Two tryptophans, W8 and W16, stand out on the target surface studied here, and W16 is the more distinctive: the starting binder reaches it from two different helices. Around it lie the target's R15, V19 and R20 on one side and a loop with L62 and P63 on the other. The target is the YgjP-like metallopeptidase domain-containing protein from an unclassified Streptomyces. The binder is a 76-residue minibinder that uses an N-terminal loop, helix 1 and helix 3. The structures and binding effects described here are all computed predictions; none has been measured.

Target sequence: GGRAIAEWYAACGSRWLTVRMPSYAGMIGVSSKALVVRDLGPRWGACAPDGTITVHWAVLQLPAALVDLVLVHELCHLRAPGHGAAFRGLVRRTLPDADERERRFAEEEPELWRGAVR

Starting binder sequence: NPLDEPITKDEFEFLVRQMRIDAREADSKAKRKGMEKGIEKIIKIVESGEKELSFKEVEEEYEKLADEEIAKLEAQ

Folding the sequences together gives this model.
């Protein structure tokens, strides 16, 4: 059922994101404590105070460009904790097309399946 | 090092799914077709079993194969 699919995304996605993360972390100039893929309720990503980056397993249903957007947003919080101009500038420096990716993400987000009955 | 371990069957199926999703979003017919041909080729390589490839190596080889096929189609 839905739980088995979520577990598959968490396991496979964790390794896939672990391969992808170092390049972005280097560009941003940060180092995360850990990367976790799991159910995150209503949130797509999180950056904990201890430096742990979490990505919701359902995000891995998206094209890589949109998965990367979530990953980059959370990595940027390690350096710019607020959501003001410094944060937004860092995201755009890392992903020059960030505004377009954000627009696409907003279009895709309502259609993502999270394992619950609709 | 987990990144150097051979890719598992489940992990490869996940990667192929991501490759197909990305091909669907390609912004030209040549790019989509080239990516699809690259997917066919990486599946043959991995399923042959001649070489144990890590997750990272599969992604790198796929990108090379897809770029080659796209270039061929764009040269037409």

In the starting model, the binder's F14 covers W8, Y9, C12, G13, W16 and L60 of the target, while its F55 rests on R15 and W16. Binder acids E11, E25 and E59 pair with target arginines R15, R104 and R20. Each round below asks what happens when the current best design, the baseline, is changed.

## Round 1: D10, R17 and Q18

What happens when three neighbors on helix 1 change together, D10->Y, R17->L and Q18->R? In the starting binder, D10 packs against the target's W8. R17 also lies on W8 and hydrogen-bonds to Y9, while Q18 rests on W16 and hydrogen-bonds to the backbone of L62.

Result: The trio is predicted to be strongly advantageous, and it becomes the baseline. Y10 now covers W8 and C12, and its backbone hydrogen-bonds to W8. L17 gives up the hydrogen bond but packs on W8 and Y9, and R18 reaches the backbone of both L60 and L62 while staying on W16. More nonpolar surface beside W8 probably helps, though the three contributions cannot be separated.

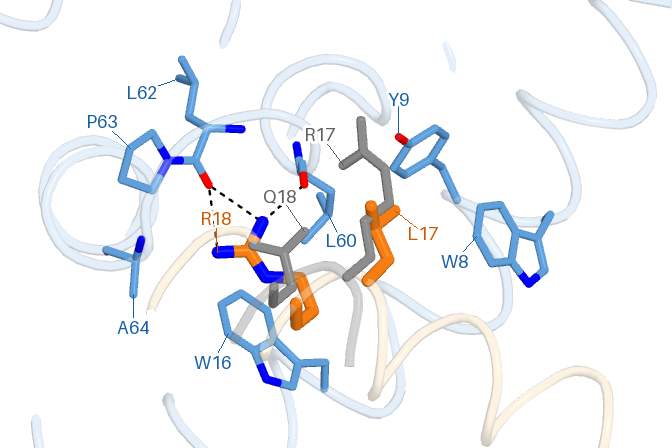
Q18R and R17L on the binder, old side chains gray and new ones orange, near target residues W8, Y9, W16, L60 and L62 in blue. Only one of the repeated predictions is pictured each time, with dashes for its possible hydrogen bonds; the description keeps to bonds found in a majority of the models.

## Round 2: Y10, L15 and R18

Can helix 1 take Y10->E, L15->I and R18->L at once? Y10 covers the target's W8 and C12, R18 holds W16 and the L60 and L62 backbone, and L15 makes only slight contact with W16.

Result: Predicted binding is much weaker, so the baseline stands. The model does not place the three new side chains with confidence, so their contacts cannot be read. Putting an acid in place of an aromatic ring and removing the arginine's polar reach are both plausible costs, but the round does not say which matters more.

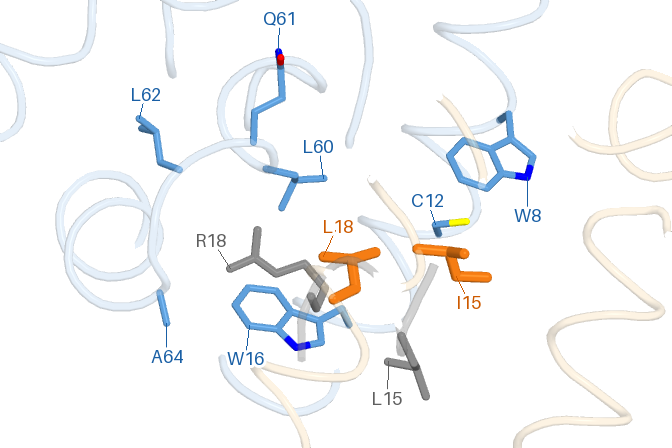
R18L and L15I on the binder, with target residues W8, W16, L60 and L62 among those drawn.

## Round 3: P2

What if the loop ahead of helix 1 carries P2->E? P2 hydrogen-bonds to the target's R15 through its backbone, and next to it L3 packs on R15, T18 and V19.

Result: This mutation is predicted to be strongly damaging and is not kept. The backbone hydrogen bond to R15 survives, but L3 loses all its packing on R15, T18 and V19. A few small contacts appear elsewhere, from L15, D22 and K56. The likely cost is the displaced leucine rather than anything E2 fails to touch.

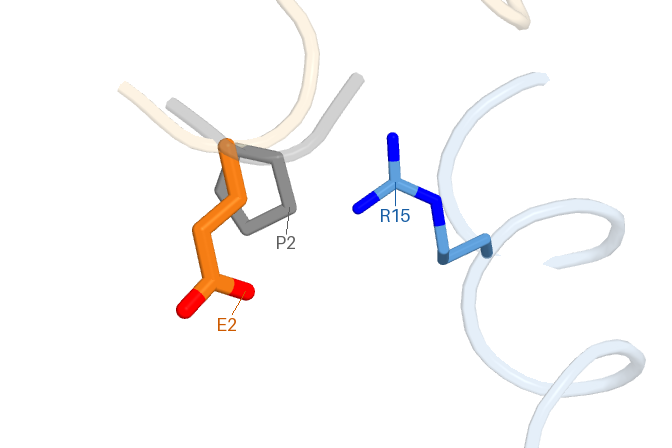
P2E in the binder's N-terminal loop, beside target residue R15.

## Round 4: E59

Does helix 3 accept a reversed charge, E59->R? In the baseline, E59 hydrogen-bonds to the target's W16, with the target's R20 nearby.

Result: Predicted binding drops sharply, and E59 stays. R59 packs on V19 and no longer bonds to W16. A positive side chain in the neighborhood of R20 probably meets repulsion.

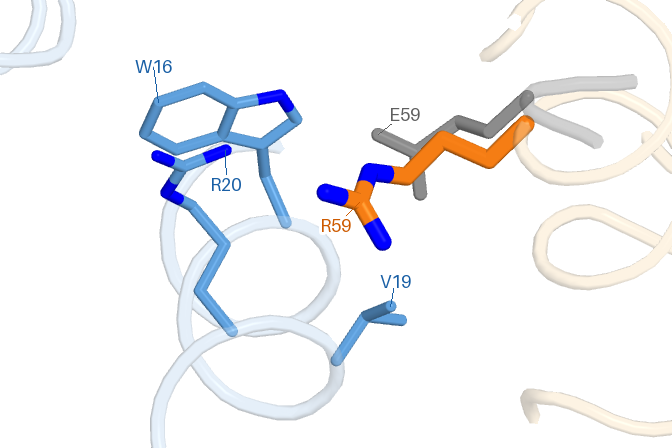
E59R on binder helix 3, near target residues W16, V19 and R20.

## Round 5: E25

Is a shorter acid enough near the end of helix 1, as in E25->D? E25 packs on the target's P63 and forms a salt bridge with R104, but it also sits close to the target's E108, which carries the same negative charge.

Result: The mutation is predicted to be advantageous, and D25 joins the baseline. D25 keeps both the P63 contact and the salt bridge with R104, and the close approach to E108 is no longer seen. Easing that repulsion is a reasonable explanation. The backbone hydrogen bond from P2 to R15 disappears, evidently without outweighing the gain.

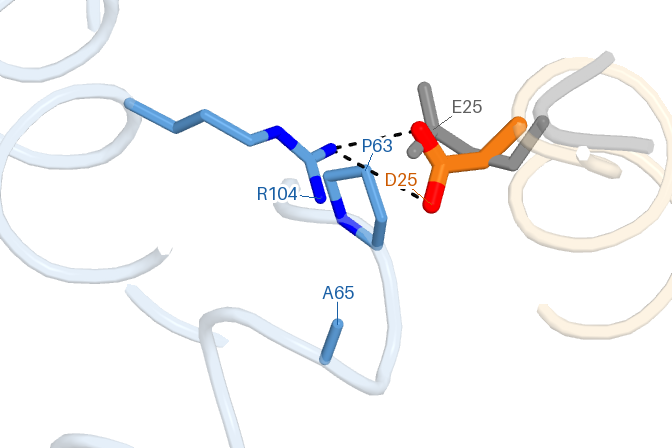
E25D on binder helix 1, with target residues P63, A65 and R104.

## Round 6: F55

What does the aromatic ring on helix 3 contribute, if F55->E removes it? F55 packs on the target's R15 and W16.

Result: Predicted binding is far weaker, and the baseline is unchanged. E55 has no reliably modeled position. An acid could in principle attract R15, but that does not appear to make up for losing the ring's nonpolar surface beside W16.

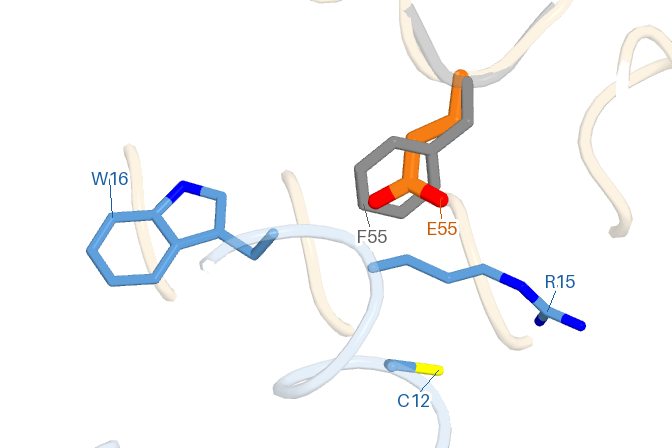
F55E laid onto the earlier design's pose, near target residues C12, R15 and W16.

## Round 7: I21

Is there room for a larger side chain where helix 1 meets the target's loop, with I21->Y? I21 packs on the target's Q61 and P63.

Result: The change is predicted to be strongly damaging, so I21 remains. Y21 still touches Q61 but loses P63. The bulkier, more polar tyrosine probably suits this spot less well than the compact isoleucine.

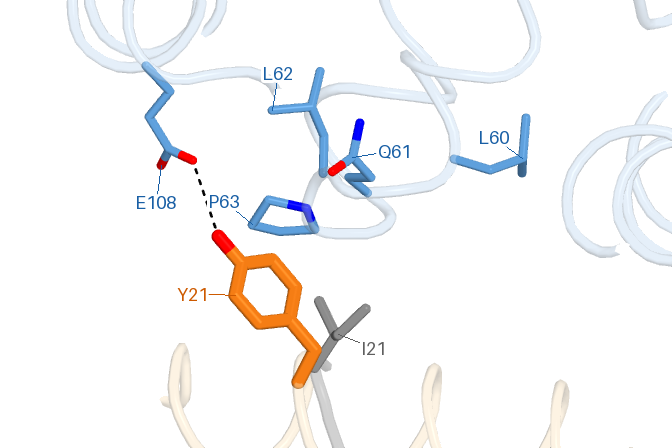
I21Y on binder helix 1, with target residues Q61, L62 and P63 among those drawn.

## Round 8: F14

Will another nonpolar side chain do the work of the most heavily used residue on helix 1, in F14->I? F14 touches W8, Y9, C12, G13, W16 and L60 of the target.

Result: Predicted binding falls steeply, and F14 is retained. The model gives I14 no dependable placement. Isoleucine is nonpolar but smaller and lacks a ring, so it probably cannot cover the same surface.

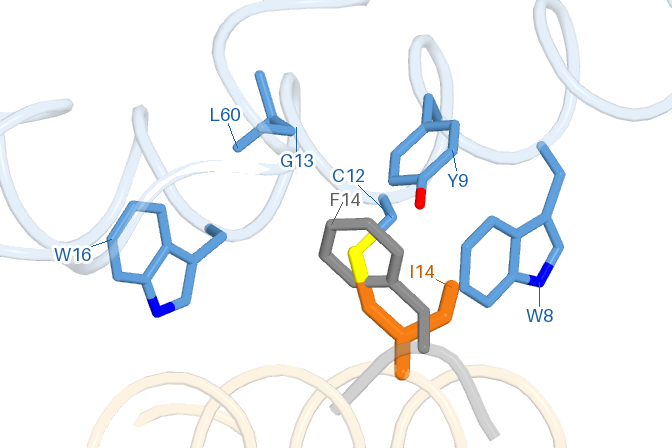
F14I on binder helix 1, surrounded by target residues W8, Y9, C12, G13, W16 and L60.

## Round 9: R18, D22 and E59

How does the interface respond to R18->E, D22->S and E59->S together? R18 packs on the target's W16 and hydrogen-bonds to the backbone of L60 and L62. D22 packs on A64 and hydrogen-bonds to its backbone, and E59 hydrogen-bonds to W16 from helix 3.

Result: The set is predicted to be highly damaging, and none of it is carried forward. None of the three new side chains is placed with confidence. Disturbing several polar contacts at once likely contributes, but the damage cannot be assigned to any one position.

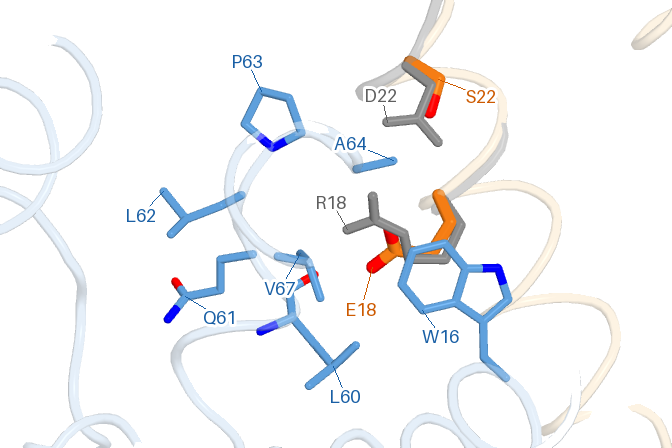
R18E and D22S laid onto the earlier design's pose, with target residues W16, L60, L62 and A64 among those drawn.

## Round 10: F55 again

If the ring stays but gains a hydroxyl, does F55->Y behave differently from the acid? F55 still rests on the target's R15 and W16 in the baseline.

Result: The mutation is predicted to be tolerated, with binding about the same, so F55 is kept. Y55 packs on R15 but not on W16. L3 also loses T18, and E59 loses its hydrogen bond to W16. These losses would suggest a weaker design, so the contacts do not explain the near-tie. Keeping a large aromatic ring may be what matters most.

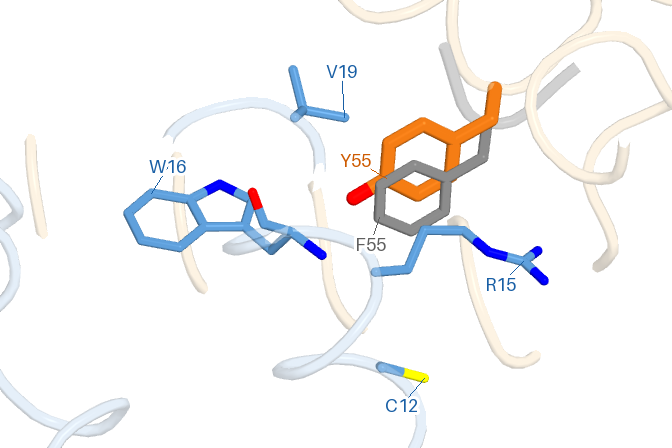
F55Y on binder helix 3, near target residues C12, R15, W16 and V19.

## Round 11: Y10, L17 and S28

What if two positions return to their starting residues, Y10->D and L17->R, while S28->N changes a loop? Y10 covers the target's W8 and C12, L17 packs on W8 and Y9, and S28 has no steady contact with the target.

Result: Predicted binding is weaker, and the baseline holds. D10 keeps only its backbone hydrogen bond to W8. R17 packs on W8 and regains a hydrogen bond to Y9, and P2 regains its backbone bond to R15. Less nonpolar cover near W8 is the likely reason, although N28, which also lacks a steady contact, cannot be fully excluded.

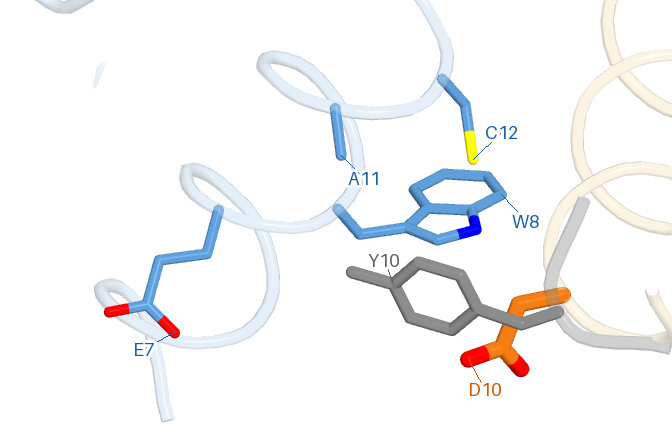
Y10D on binder helix 1, near target residues E7, W8, A11 and C12.

## Round 12: E59 again

Does position 59 need its negative charge, or will the neutral E59->Q serve? E59 hydrogen-bonds to the target's W16.

Result: The mutation is predicted to be advantageous, and Q59 enters the baseline. Q59 hydrogen-bonds to the backbone of W16 and packs on W16 and V19. Nearby, K56 now packs on V19, and E63 forms a salt bridge with R20. A neutral side chain probably settles more easily against W16 and V19 than a charged one.

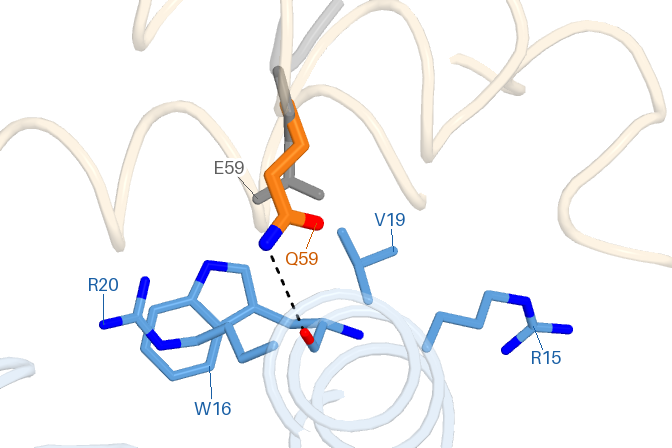
E59Q on binder helix 3, near target residues R15, W16, V19 and R20.

## Round 13: F14 to glutamine

Could a polar but uncharged side chain replace the central ring, in F14->Q? F14 still covers the same six target residues, from W8 to L60.

Result: This is predicted to be severely damaging, and F14 stays. Q14 cannot be placed reliably. An amide offers much less nonpolar surface to this largely hydrophobic patch, which probably accounts for the loss.

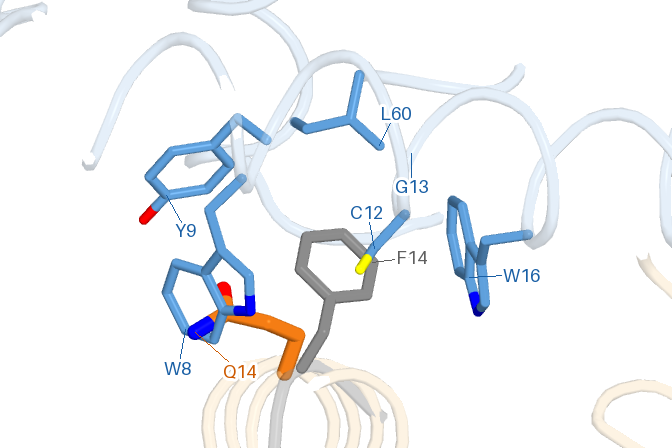
F14Q laid onto the earlier design's pose, among target residues W8, Y9, C12, G13, W16 and L60.

## Round 14: Q59

Is the hydrogen bond at position 59 essential, or can Q59->L rely on packing alone? Q59 bonds to the backbone of the target's W16 and packs on W16 and V19.

Result: Predicted binding barely moves; the mutation is tolerated but not adopted. L59 still packs on W16 and V19. The hydrogen bond is gone, as are K56's contact with V19 and E63's salt bridge with R20. Preserved packing may offset those losses.

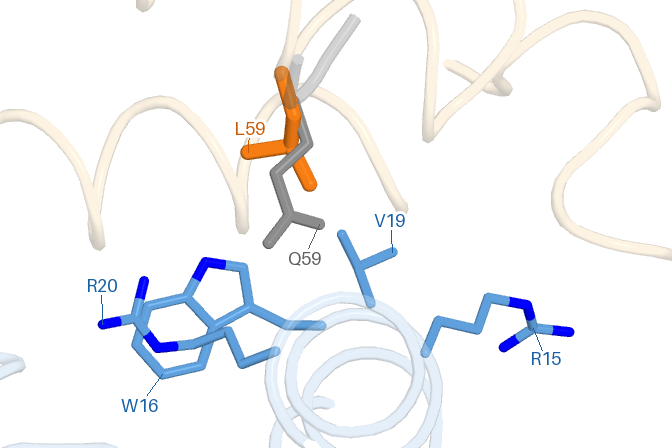
Q59L on binder helix 3, near target residues R15, W16, V19 and R20.

## Round 15: F14 to histidine

Is any aromatic ring enough at the center of helix 1, as F14->H asks? The phenylalanine it replaces packs on W8, Y9, C12, G13, W16 and L60 of the target.

Result: Predicted binding is much weaker, and the baseline does not change. H14 has no trustworthy position in the model. Histidine keeps a ring, but a smaller and more polar one, so aromaticity alone seems insufficient.

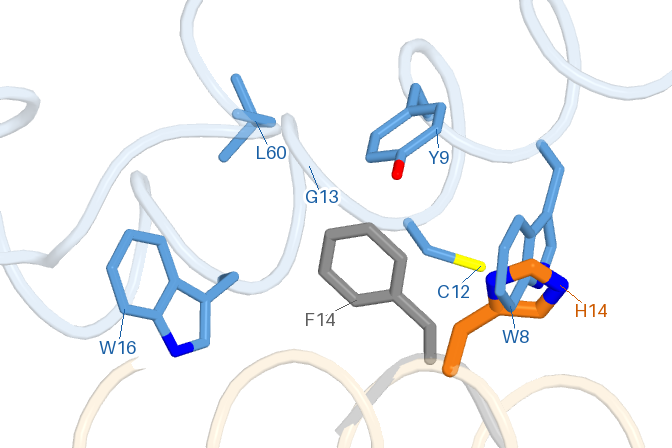
F14H laid onto the earlier design's pose, among target residues W8, Y9, C12, G13, W16 and L60.

## Round 16: F14 to glutamate

And if the same position carries a full negative charge, F14->E? The contacts at stake are again F14's broad packing across W8, W16 and their neighbors on the target.

Result: The mutation is predicted to be strongly damaging and is dropped. E14 is not modeled with confidence. Burying a charge against mostly nonpolar surface is probably costly.

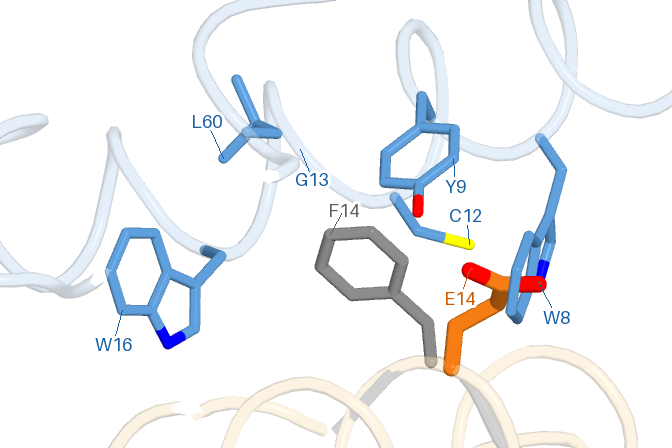
F14E laid onto the earlier design's pose, among target residues W8, Y9, C12, G13, W16 and L60.

## Round 17: Y10, F14 and Q59

What comes of Y10->L, F14->D and Q59->M in one design? Y10 covers the target's W8 and C12, F14 spans the patch from W8 to L60, and Q59 holds W16 and V19 from helix 3.

Result: Predicted binding is far weaker, and the baseline remains. None of the new side chains has a confident placement. The acid at position 14 is a likely contributor, given how poorly other replacements fare there, but this round does not isolate it.

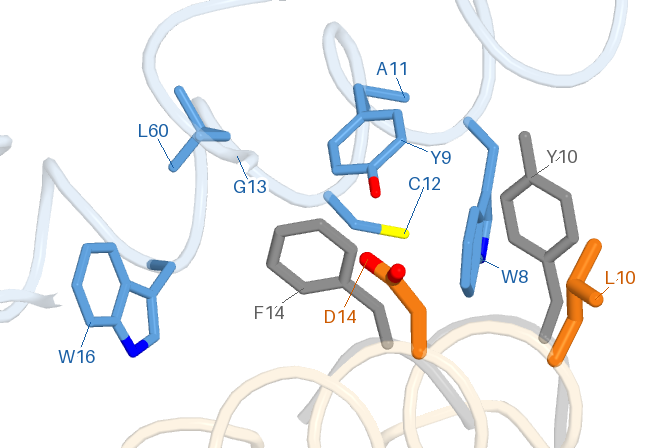
F14D and Y10L laid onto the earlier design's pose, with target residues W8, Y9, C12, W16 and L60 among those drawn.

## What does this target want from a binder?

The best design overall is the baseline set in round 12. It differs from the start by D10->Y, R17->L, Q18->R, E25->D and E59->Q, and its predicted binding is far stronger.

Final binder sequence: NPLDEPITKYEFEFLVLRMRIDARDADSKAKRKGMEKGIEKIIKIVESGEKELSFKEVQEEYEKLADEEIAKLEAQ

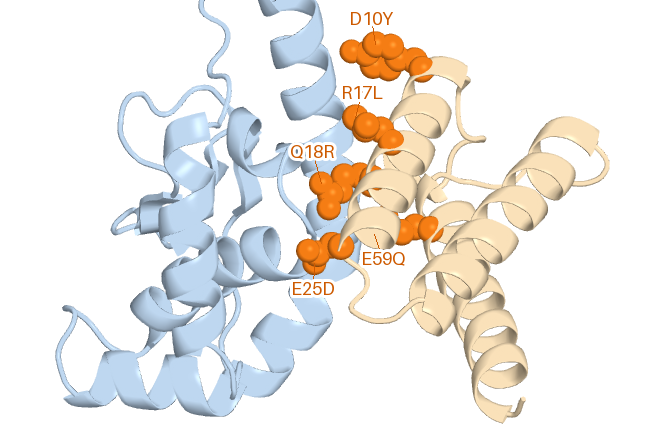
The whole final complex, with the target in pale blue, the binder in pale orange and the side chains that differ from the start as orange spheres.

The predictions favor, above all, a phenylalanine at binder position 14, spread over the target's W8, Y9, C12, G13, W16 and L60. Isoleucine, glutamine, histidine and glutamate each fail there on their own, so size, a ring and low polarity all seem to count. Position 55, against R15 and W16, also favors a large aromatic: tyrosine roughly matches phenylalanine, while glutamate is strongly disfavored.

Near W8, the predictions favor Y10 and L17 over the original D10 and R17, but these residues were only ever changed in groups, so their separate worth is uncertain. The same caution applies to R18, whose reach to the L60 and L62 backbone looks useful, and to D22 at A64.

At the edges, the needs are more specific. Position 21 favors a compact nonpolar side chain against P63. Position 25 favors an acid short enough to pair with R104 without crowding E108. Position 59 favors a neutral side chain that packs on W16 and V19, with glutamine and leucine nearly equal, and a positive charge near R20 is best avoided. In the loop, P2 is worth keeping, since replacing it with glutamate costs L3 its hold on R15, T18 and V19.

The overall pattern is a nonpolar, aromatic center over W8 and W16, with well-placed polar and charged contacts around it.